# Reading a minibinder interface on RimM

The binder covers a surface of strands and loops on RimM, a ribosome maturation factor from Bacillota, where hydrophobic patches lie among acidic side chains and exposed backbone. Nothing here is measured: structures and binding effects are all computational predictions.

Target: MEQQFFCIGFITEPHGIAGEVKVFPTTDDVDRFGKIKEMTAHRGKEEIILHPERCRKQNDRLIVKFKEIHDRNESELFRKTELFIKREDAVELDENEYYAGDIIGMDVYAEDGSKIGKLTEIYRTGANDVYQIKRDDNGKEILLPAIEECILEVDTASGRMTVHIMDGLE

Starting binder, 83 residues: MLRIELYPDGRVVLYSPSGRRAEEDFRGDLRLARAVAYAFMALYLYRRDRGSDDEDEREFRRIASAAEPLRDYEGFRVRIRRL

Computed backbone of the complex, before any changes:
Amino acid sequence: MEQQFFCIGFITEPHGIAGEVKVFPTTDDVDRFGKIKEMTAHRGKEEIILHPERCRKQNDRLIVKFKEIHDRNESELFRKTELFIKREDAVELDENEYYAGDIIGMDVYAEDGSKIGKLTEIYRTGANDVYQIKRDDNGKEILLPAIEECILEVDTASGRMTVHIMDGLE
Amino acid sequence: MLRIELYPDGRVVLYSPSGRRAEEDFRGDLRLARAVAYAFMALYLYRRDRGSDDEDEREFRRIASAAEPLRDYEGFRVRIRRL
């Protein structure tokens, strides 16, 4: 099941008095953050369209000026607000590349078609990542390296992943 | 012969074939410790070119230092590797 919107960050707090906000990014493409023309902010139950005008890095955060937020009184109303973009505005994927938001939560199957469980966590390592699968039958966790020998098929449209669990790695 | 030992306290110890020892301490985070151990073992077992013991230790430490769970993860890209 492919998501139509991706959370790419959230507003933590105001920055300064002219309506800038601090954003914690939840995308690995922070350089593109300032090139996105439109974002949807989820403030409580409200969905508010925001248009970034300026974006700069500050340590592990971004400082963003949105057209719609003019001063600190307004920016204060956006604390803890999640920011989303449409899938069509997201970075185009390479072969064998996926958005984590599309695969976490997938149903995981063995080669014989039997259901193993759900993918619950991804560990990023800078090398091959490791997928954590919670088994349906006993709730225990299986770890699989995210390599072609172990992850045989990923179908984001159906929300299904087929894996090979190697002897000695269970 | 290379060995990896995972301890209940969250330490992961690599023993190289030459007898070299490298240790990383994940301070009780067993899930992270297991993830690091699995990531390194996959690299060691399935890589095309065999590295030296120095390269193995360096790679183990690099993986250990970089490893983290994906938090707030929807916009992060992940890749299924061809080793």

Each candidate edits the template, meaning the best design so far. Edited residues belong to the binder, and their contact partners to the target.

## The long loop and its flanking helices

Q: In the binder's long loop, Pro69 rests on Tyr123 and Glu74 hydrogen-bonds to Gln3, Cys7 and Gly101. Strand residue Arg79 forms salt bridges with Asp94 and Glu97. Are Pro69→His, Glu74→Tyr and Arg79→Gln bad news for predicted binding?

A: Yes, very bad news, and no reliable pose emerges. Lost loop rigidity and lost charge pairing are both plausible causes.

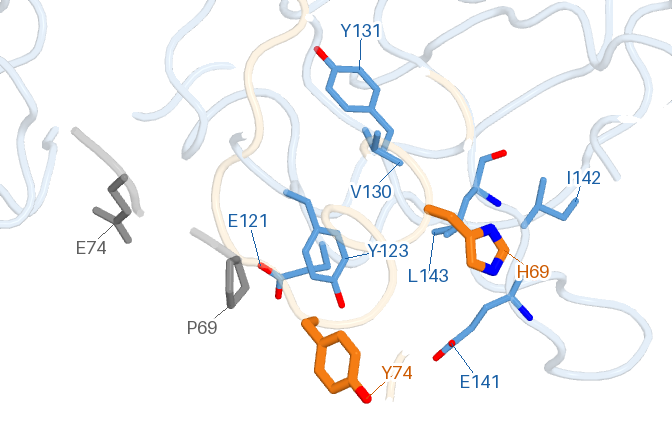
Glu74→Tyr and Pro69→His overlaid on the template's pose near target Glu121 and Tyr123, with old side chains gray, new ones orange and target residues blue. These views use one predicted model apiece and draw its polar contacts as dashes; the description keeps to bonds found in a majority of the models.

Q: On the first helix, Arg31 pairs with Glu141, Leu32 meets Tyr123 and Leu43 grazes Asn128. Do Arg31→Ala, Leu32→Phe and Leu43→Ile improve complementarity?

A: No, predicted binding worsens. Ala31 and Phe32 contact Tyr123, and Ile43 reaches Ala127. These contacts may not repay the loss of the salt bridge and of binder Glu74's backbone bond to Gly101.

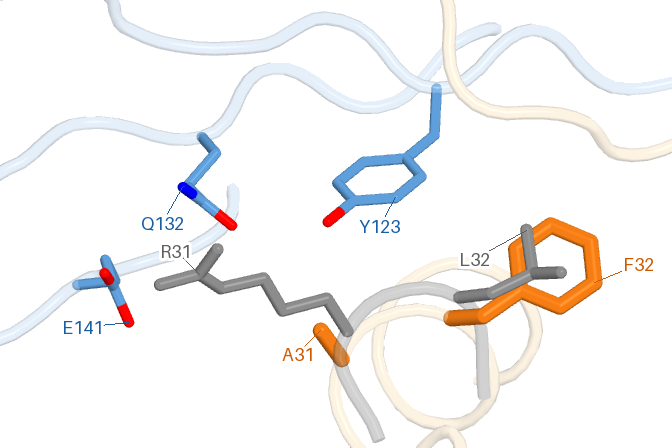
Arg31→Ala and Leu32→Phe beside target Tyr123 and Glu141.

Q: Ile63, on the second helix, lies against Thr125 and Ala127. Loop residue Glu68 holds Arg124 by a backbone bond and a salt bridge. What are Ile63→Leu and Glu68→Tyr likely to do to binding?

A: Likely diminish it. Leu63 keeps both partners, while Tyr68 keeps the backbone bond and leans on Arg124 without pairing charges. That may contribute, as may binder Ala39's lost bond to Asn128.

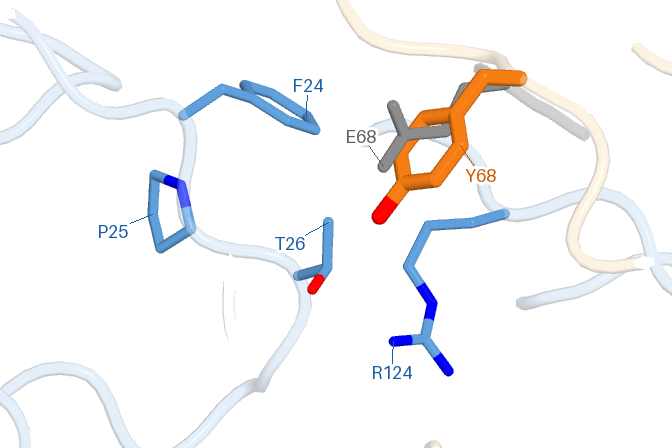
Glu68→Tyr near target Arg124, with the template overlaid on the new pose.

Q: Leu43 skims Asn128, Pro69 touches Tyr123, and Glu74 bonds to Gln3, Cys7 and Gly101. Do Leu43→Arg, Pro69→Ile and Glu74→Leu favour binding or disfavour it?

A: They are predicted to disfavour it strongly, leaving the pose uncertain. Both candidates replacing Pro69 and Glu74 fare badly, suggesting that the loop depends on at least one of them.

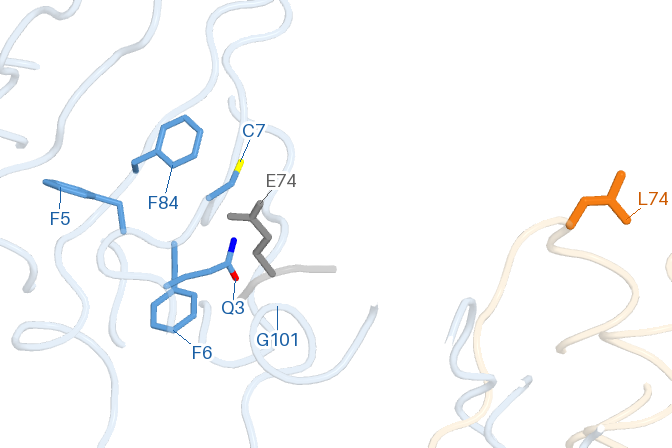
Glu74→Leu overlaid on the template's pose near target Gln3, Cys7 and Gly101.

## The tail and neighbouring contacts

Q: Ile63 contacts Thr125 and Ala127. In the binder's tail, Arg81 touches Asn128 and makes backbone bonds to Ala146 and Glu148. Is Ile63→Phe with Arg81→Val predicted to improve on the template?

A: No, it is a large step backward, with no dependable pose. A phenyl ring may crowd the target's loop, though valine's share is unknown.

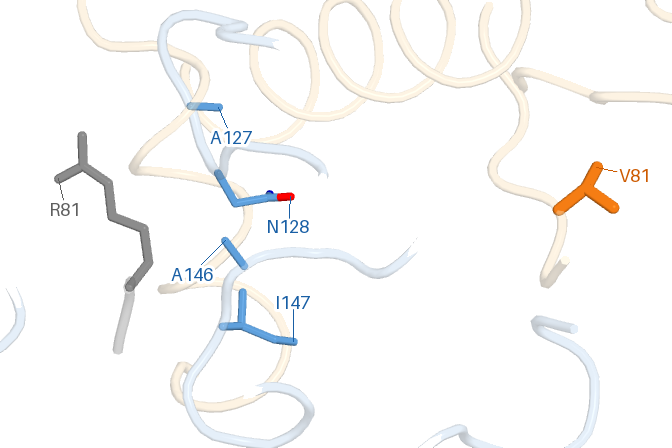
Arg81→Val overlaid on the template's pose beside target Asn128 and Ala146.

Q: Loop residue Leu70 sits against Ile122 and Arg124, while tail residue Ile80 nestles among Tyr98, Ile147, Glu148 and Ile151. How would binding shift with Leu70→Phe and Ile80→Val?

A: It would probably weaken greatly, and the pose cannot be trusted. Phenylalanine may overfill one site, or valine underfill the other.

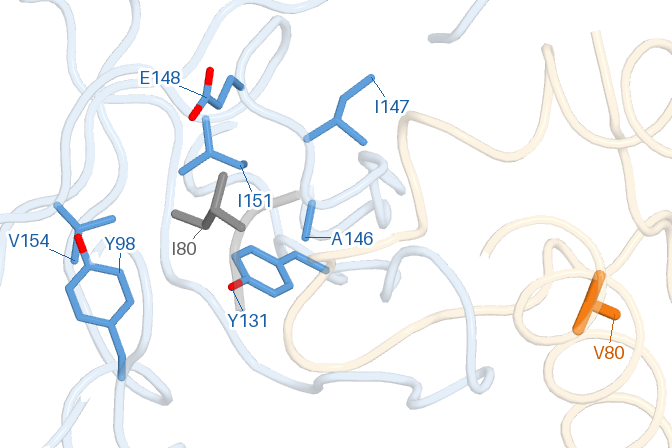
Ile80→Val overlaid on the template's pose among target Tyr98, Ile147 and Ile151.

Q: First-helix Leu45 has no lasting partner, second-helix Ala66 brushes Arg124 and Thr125, and loop residue Tyr73 brushes Thr26 and Ala100. Are Leu45→Arg, Ala66→Leu and Tyr73→Arg bad news for predicted binding?

A: No, they are good news, and this candidate becomes the template. Arg45 reaches Met166 and hydrogen-bonds to Asp167's backbone, while Leu66 and Arg73 remain peripheral. Added positive charge may suit this acidic target, but no edit can be credited alone.

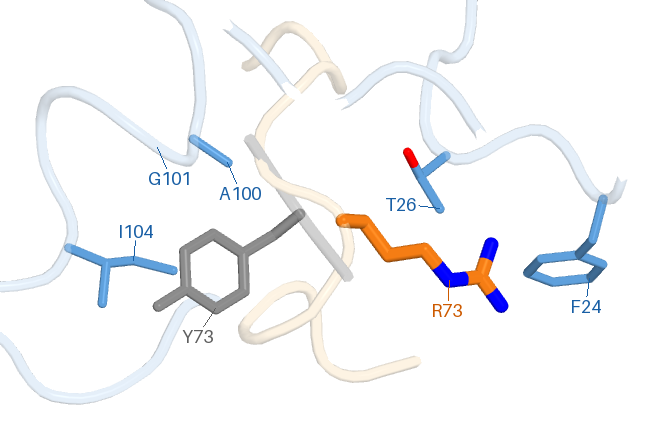
Tyr73→Arg near target Phe24, Thr26 and Ala100.

Q: First-helix Tyr46 contacts Ile147, Glu149 and Met166. Strand residue Arg77 forms a salt bridge with Asp28 and lies along Leu93, Glu97 and Tyr99. Do Tyr46→Trp and Arg77→Gly improve complementarity?

A: No, predicted binding worsens sharply. Trp46 finds no stable partner, Gly77 only skims the surface, and binder Arg79 loses its bridge to Asp94. Two anchors seem to disappear together, and glycine may also loosen the strand.

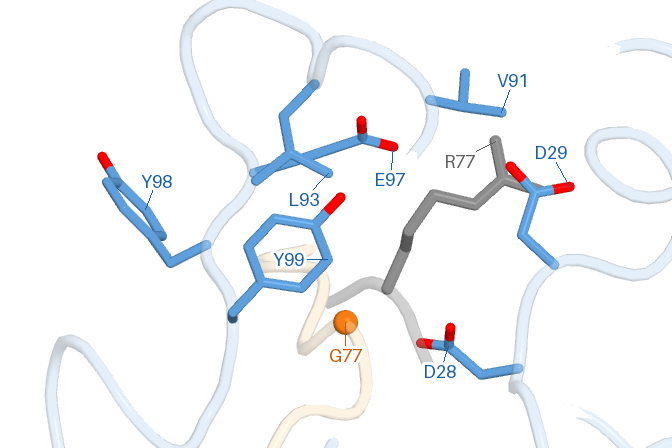
Arg77→Gly beside target Asp28, Glu97 and Tyr99.

Q: Leu66 lightly touches target residues 124–126, Glu68 contacts Arg124, and Arg81 meets Ala127 while bonding to Ala146 and Glu148. What are Leu66→Met, Glu68→Gln and Arg81→Ile likely to do to binding?

A: Likely nothing, so the template stays. Met66 settles on Gly126 and Ile81 on Asn128. Positions 68 and 81 keep their backbone bonds, which may matter more than their charges.

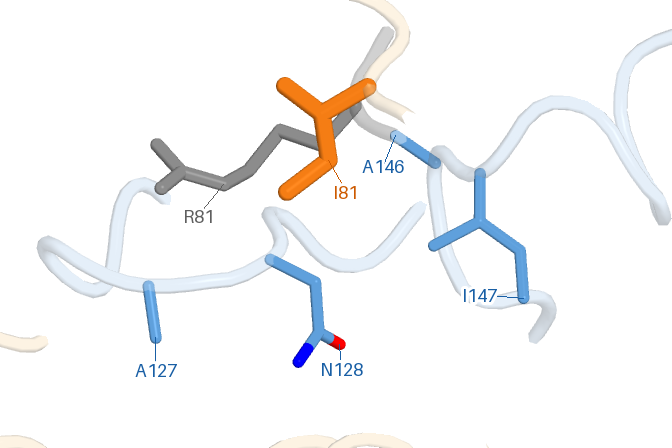
Arg81→Ile near target Ala127, Asn128 and Ala146.

## The first helix and the long loop

Q: Helix residue Ala35 fits against Tyr123 and Val130. Loop residue Arg71 engages Glu121 through a backbone hydrogen bond and a salt bridge. Do Ala35→Thr and Arg71→Met favour binding or disfavour it?

A: They are predicted to disfavour it heavily, and no convincing pose appears. Branched threonine may be too bulky for this close approach, though the edits cannot be separated.

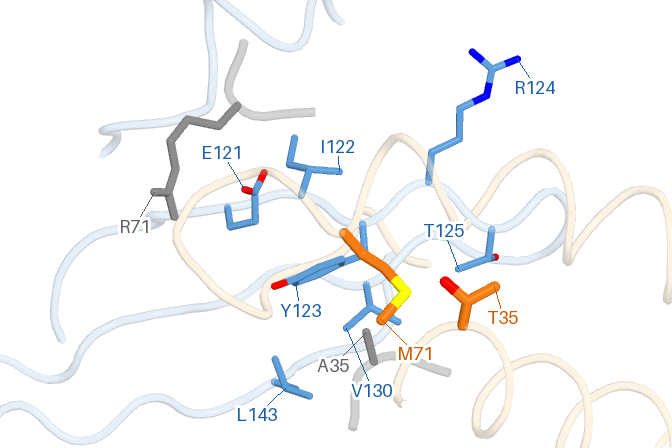
Ala35→Thr and Arg71→Met overlaid on the template's pose near target Glu121, Tyr123 and Val130.

Q: Arg34 rests on Leu143, Ala39 meets Thr125 and bonds to Asn128, and Glu68 contacts Arg124. Is the candidate with Arg34→Glu, Ala39→Phe and Glu68→Tyr predicted to be an improvement?

A: No, it falls far behind, without a credible pose. Phe39 may wedge the helix away, and Glu34 may repel target Glu141.

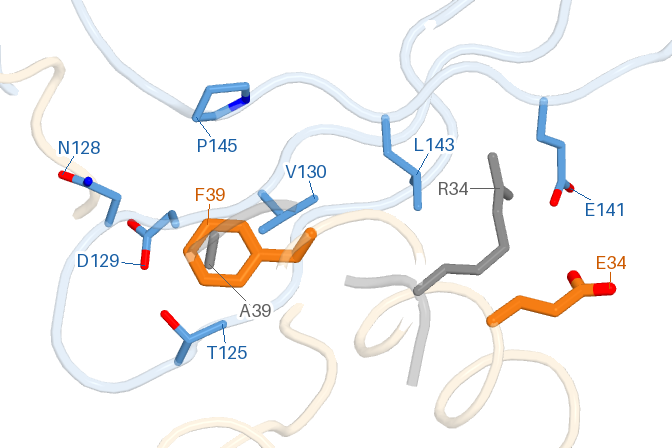
Ala39→Phe and Arg34→Glu near target Thr125, Asn128, Glu141 and Leu143.

Q: Helix residue Tyr38 lies against Leu143 and Leu169, and Glu68 shares a backbone bond with Arg124. How would binding shift with Tyr38→Pro and Glu68→Pro?

A: It would likely weaken severely, and the pose is unresolved. Proline lacks a backbone amide hydrogen, so it could disrupt the helix, the loop's pairing, or both.

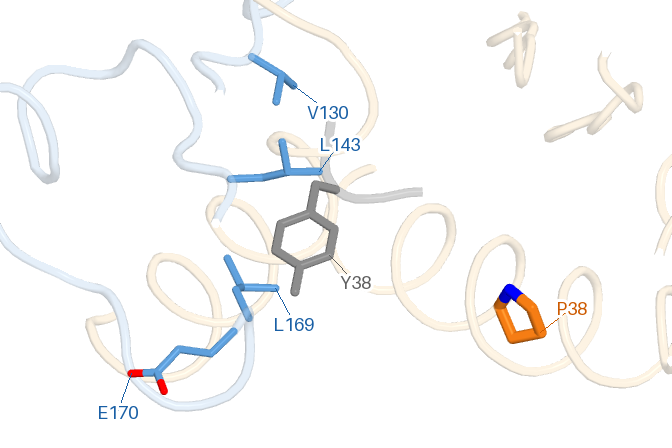
Tyr38→Pro overlaid on the template's pose near target Leu143 and Leu169.

Q: Tyr38 touches Leu143 and Leu169, and Arg71 pairs with Glu121. Are Tyr38→Val and Arg71→Asp bad news for predicted binding?

A: No, they are good news, and both enter the template. Val38 contacts Val130, Leu143, Leu144 and Pro145, suggesting a snug hydrophobic fit. Asp71 keeps the backbone hydrogen bond but puts like charge beside Glu121. Valine is the easier explanation, although untested alone, and the salt bridge appears dispensable.

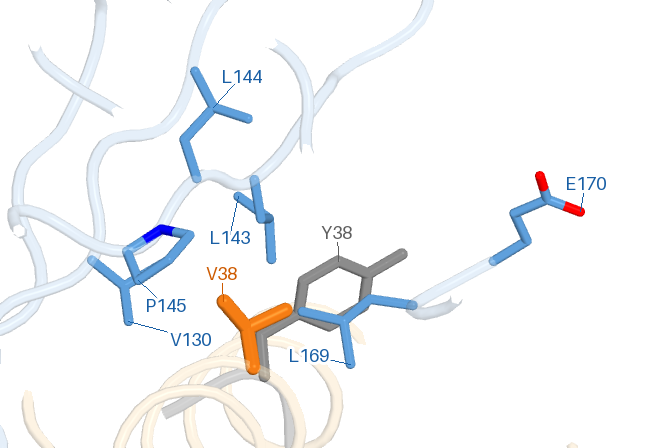
Tyr38→Val among target Val130, Leu143, Leu144 and Pro145.

## The rim of the interface

Q: Strand residue Ala22 and helix residue Asp56 have no regular target partners, while tail residue Arg82 forms a salt bridge with Glu148. Do Ala22→Val, Asp56→Phe and Arg82→Leu improve complementarity?

A: No, predicted binding is about unchanged, and the template stands. Val22 and Phe56 stay clear of the target, and Leu82 still touches Glu148. New bonds from binder Arg45 and Tyr46 to Glu149 may offset the lost bridge.

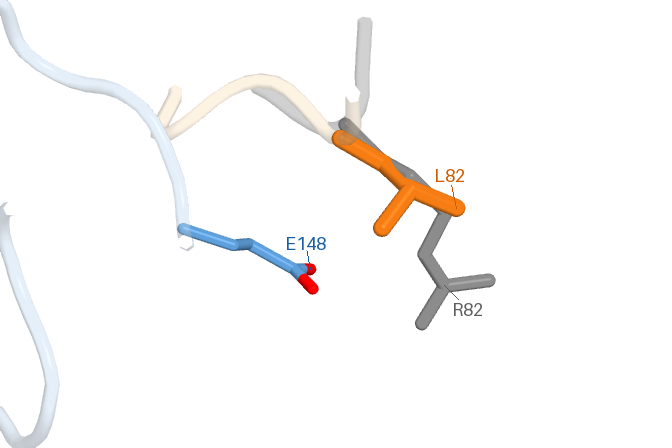
Arg82→Leu beside target Glu148.

Q: Helix residue Met41 touches Leu169, Arg45 bonds to Asp167's backbone, and terminal Leu83 rests on Ile147. What are Met41→Gln, Arg45→Glu and Leu83→Phe likely to do to binding?

A: Likely nothing, and none is kept. Gln41 only grazes Leu169, Glu45 loses its hold, and Phe83 stays on Ile147. Arg45's bond and charge therefore look inessential here.

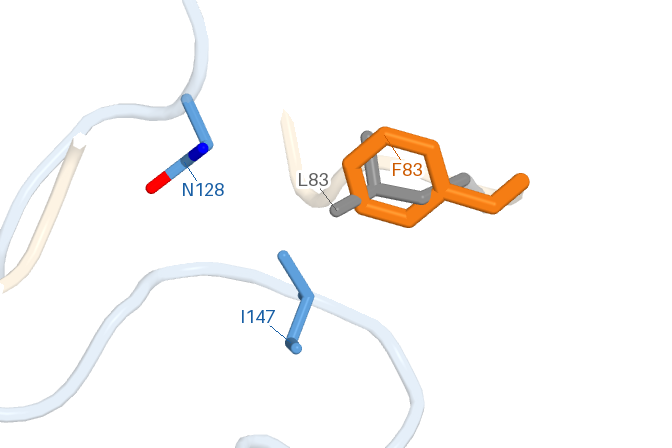
Leu83→Phe near target Asn128 and Ile147.

## What the target wants

The best design comes from the thirteenth candidate and carries Tyr38→Val, Leu45→Arg, Ala66→Leu, Arg71→Asp and Tyr73→Arg. It is predicted to bind better than the start, with a confidently modelled interface.

Final binder: MLRIELYPDGRVVLYSPSGRRAEEDFRGDLRLARAVAVAFMALYRYRRDRGSDDEDEREFRRIASLAEPLDDREGFRVRIRRL

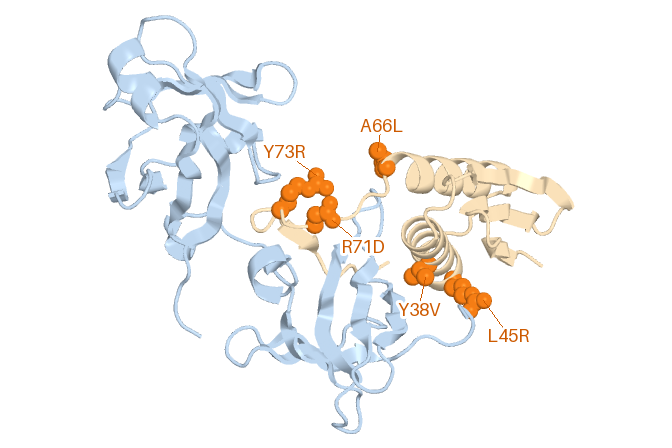
The final complex, with the target pale blue, the binder pale orange and side chains that differ from the start as orange spheres.

Because every candidate combines edits, preferences at single positions are inferences. On the binder's first helix, the predictions favour small residues at 35 and 39, a compact hydrophobic one at 38 facing target Val130 and Pro145, and tyrosine at 46. They also favour keeping Ile63, Pro69, Leu70 and Glu74, with Ile80 filling the target's hollow at Tyr98, Ile147 and Ile151.

Binder arginines at 31, 77 and 79 suit the target's Glu141, Asp28, Asp94 and Glu97, while charge seems negotiable at binder positions 45, 68, 71, 81 and 82. The predictions favour preserving the backbone bonds along the loop, strand and tail, and avoiding proline in the helix or at 68, glycine at 77, and aromatic bulk at 39, 63, 68 or 70.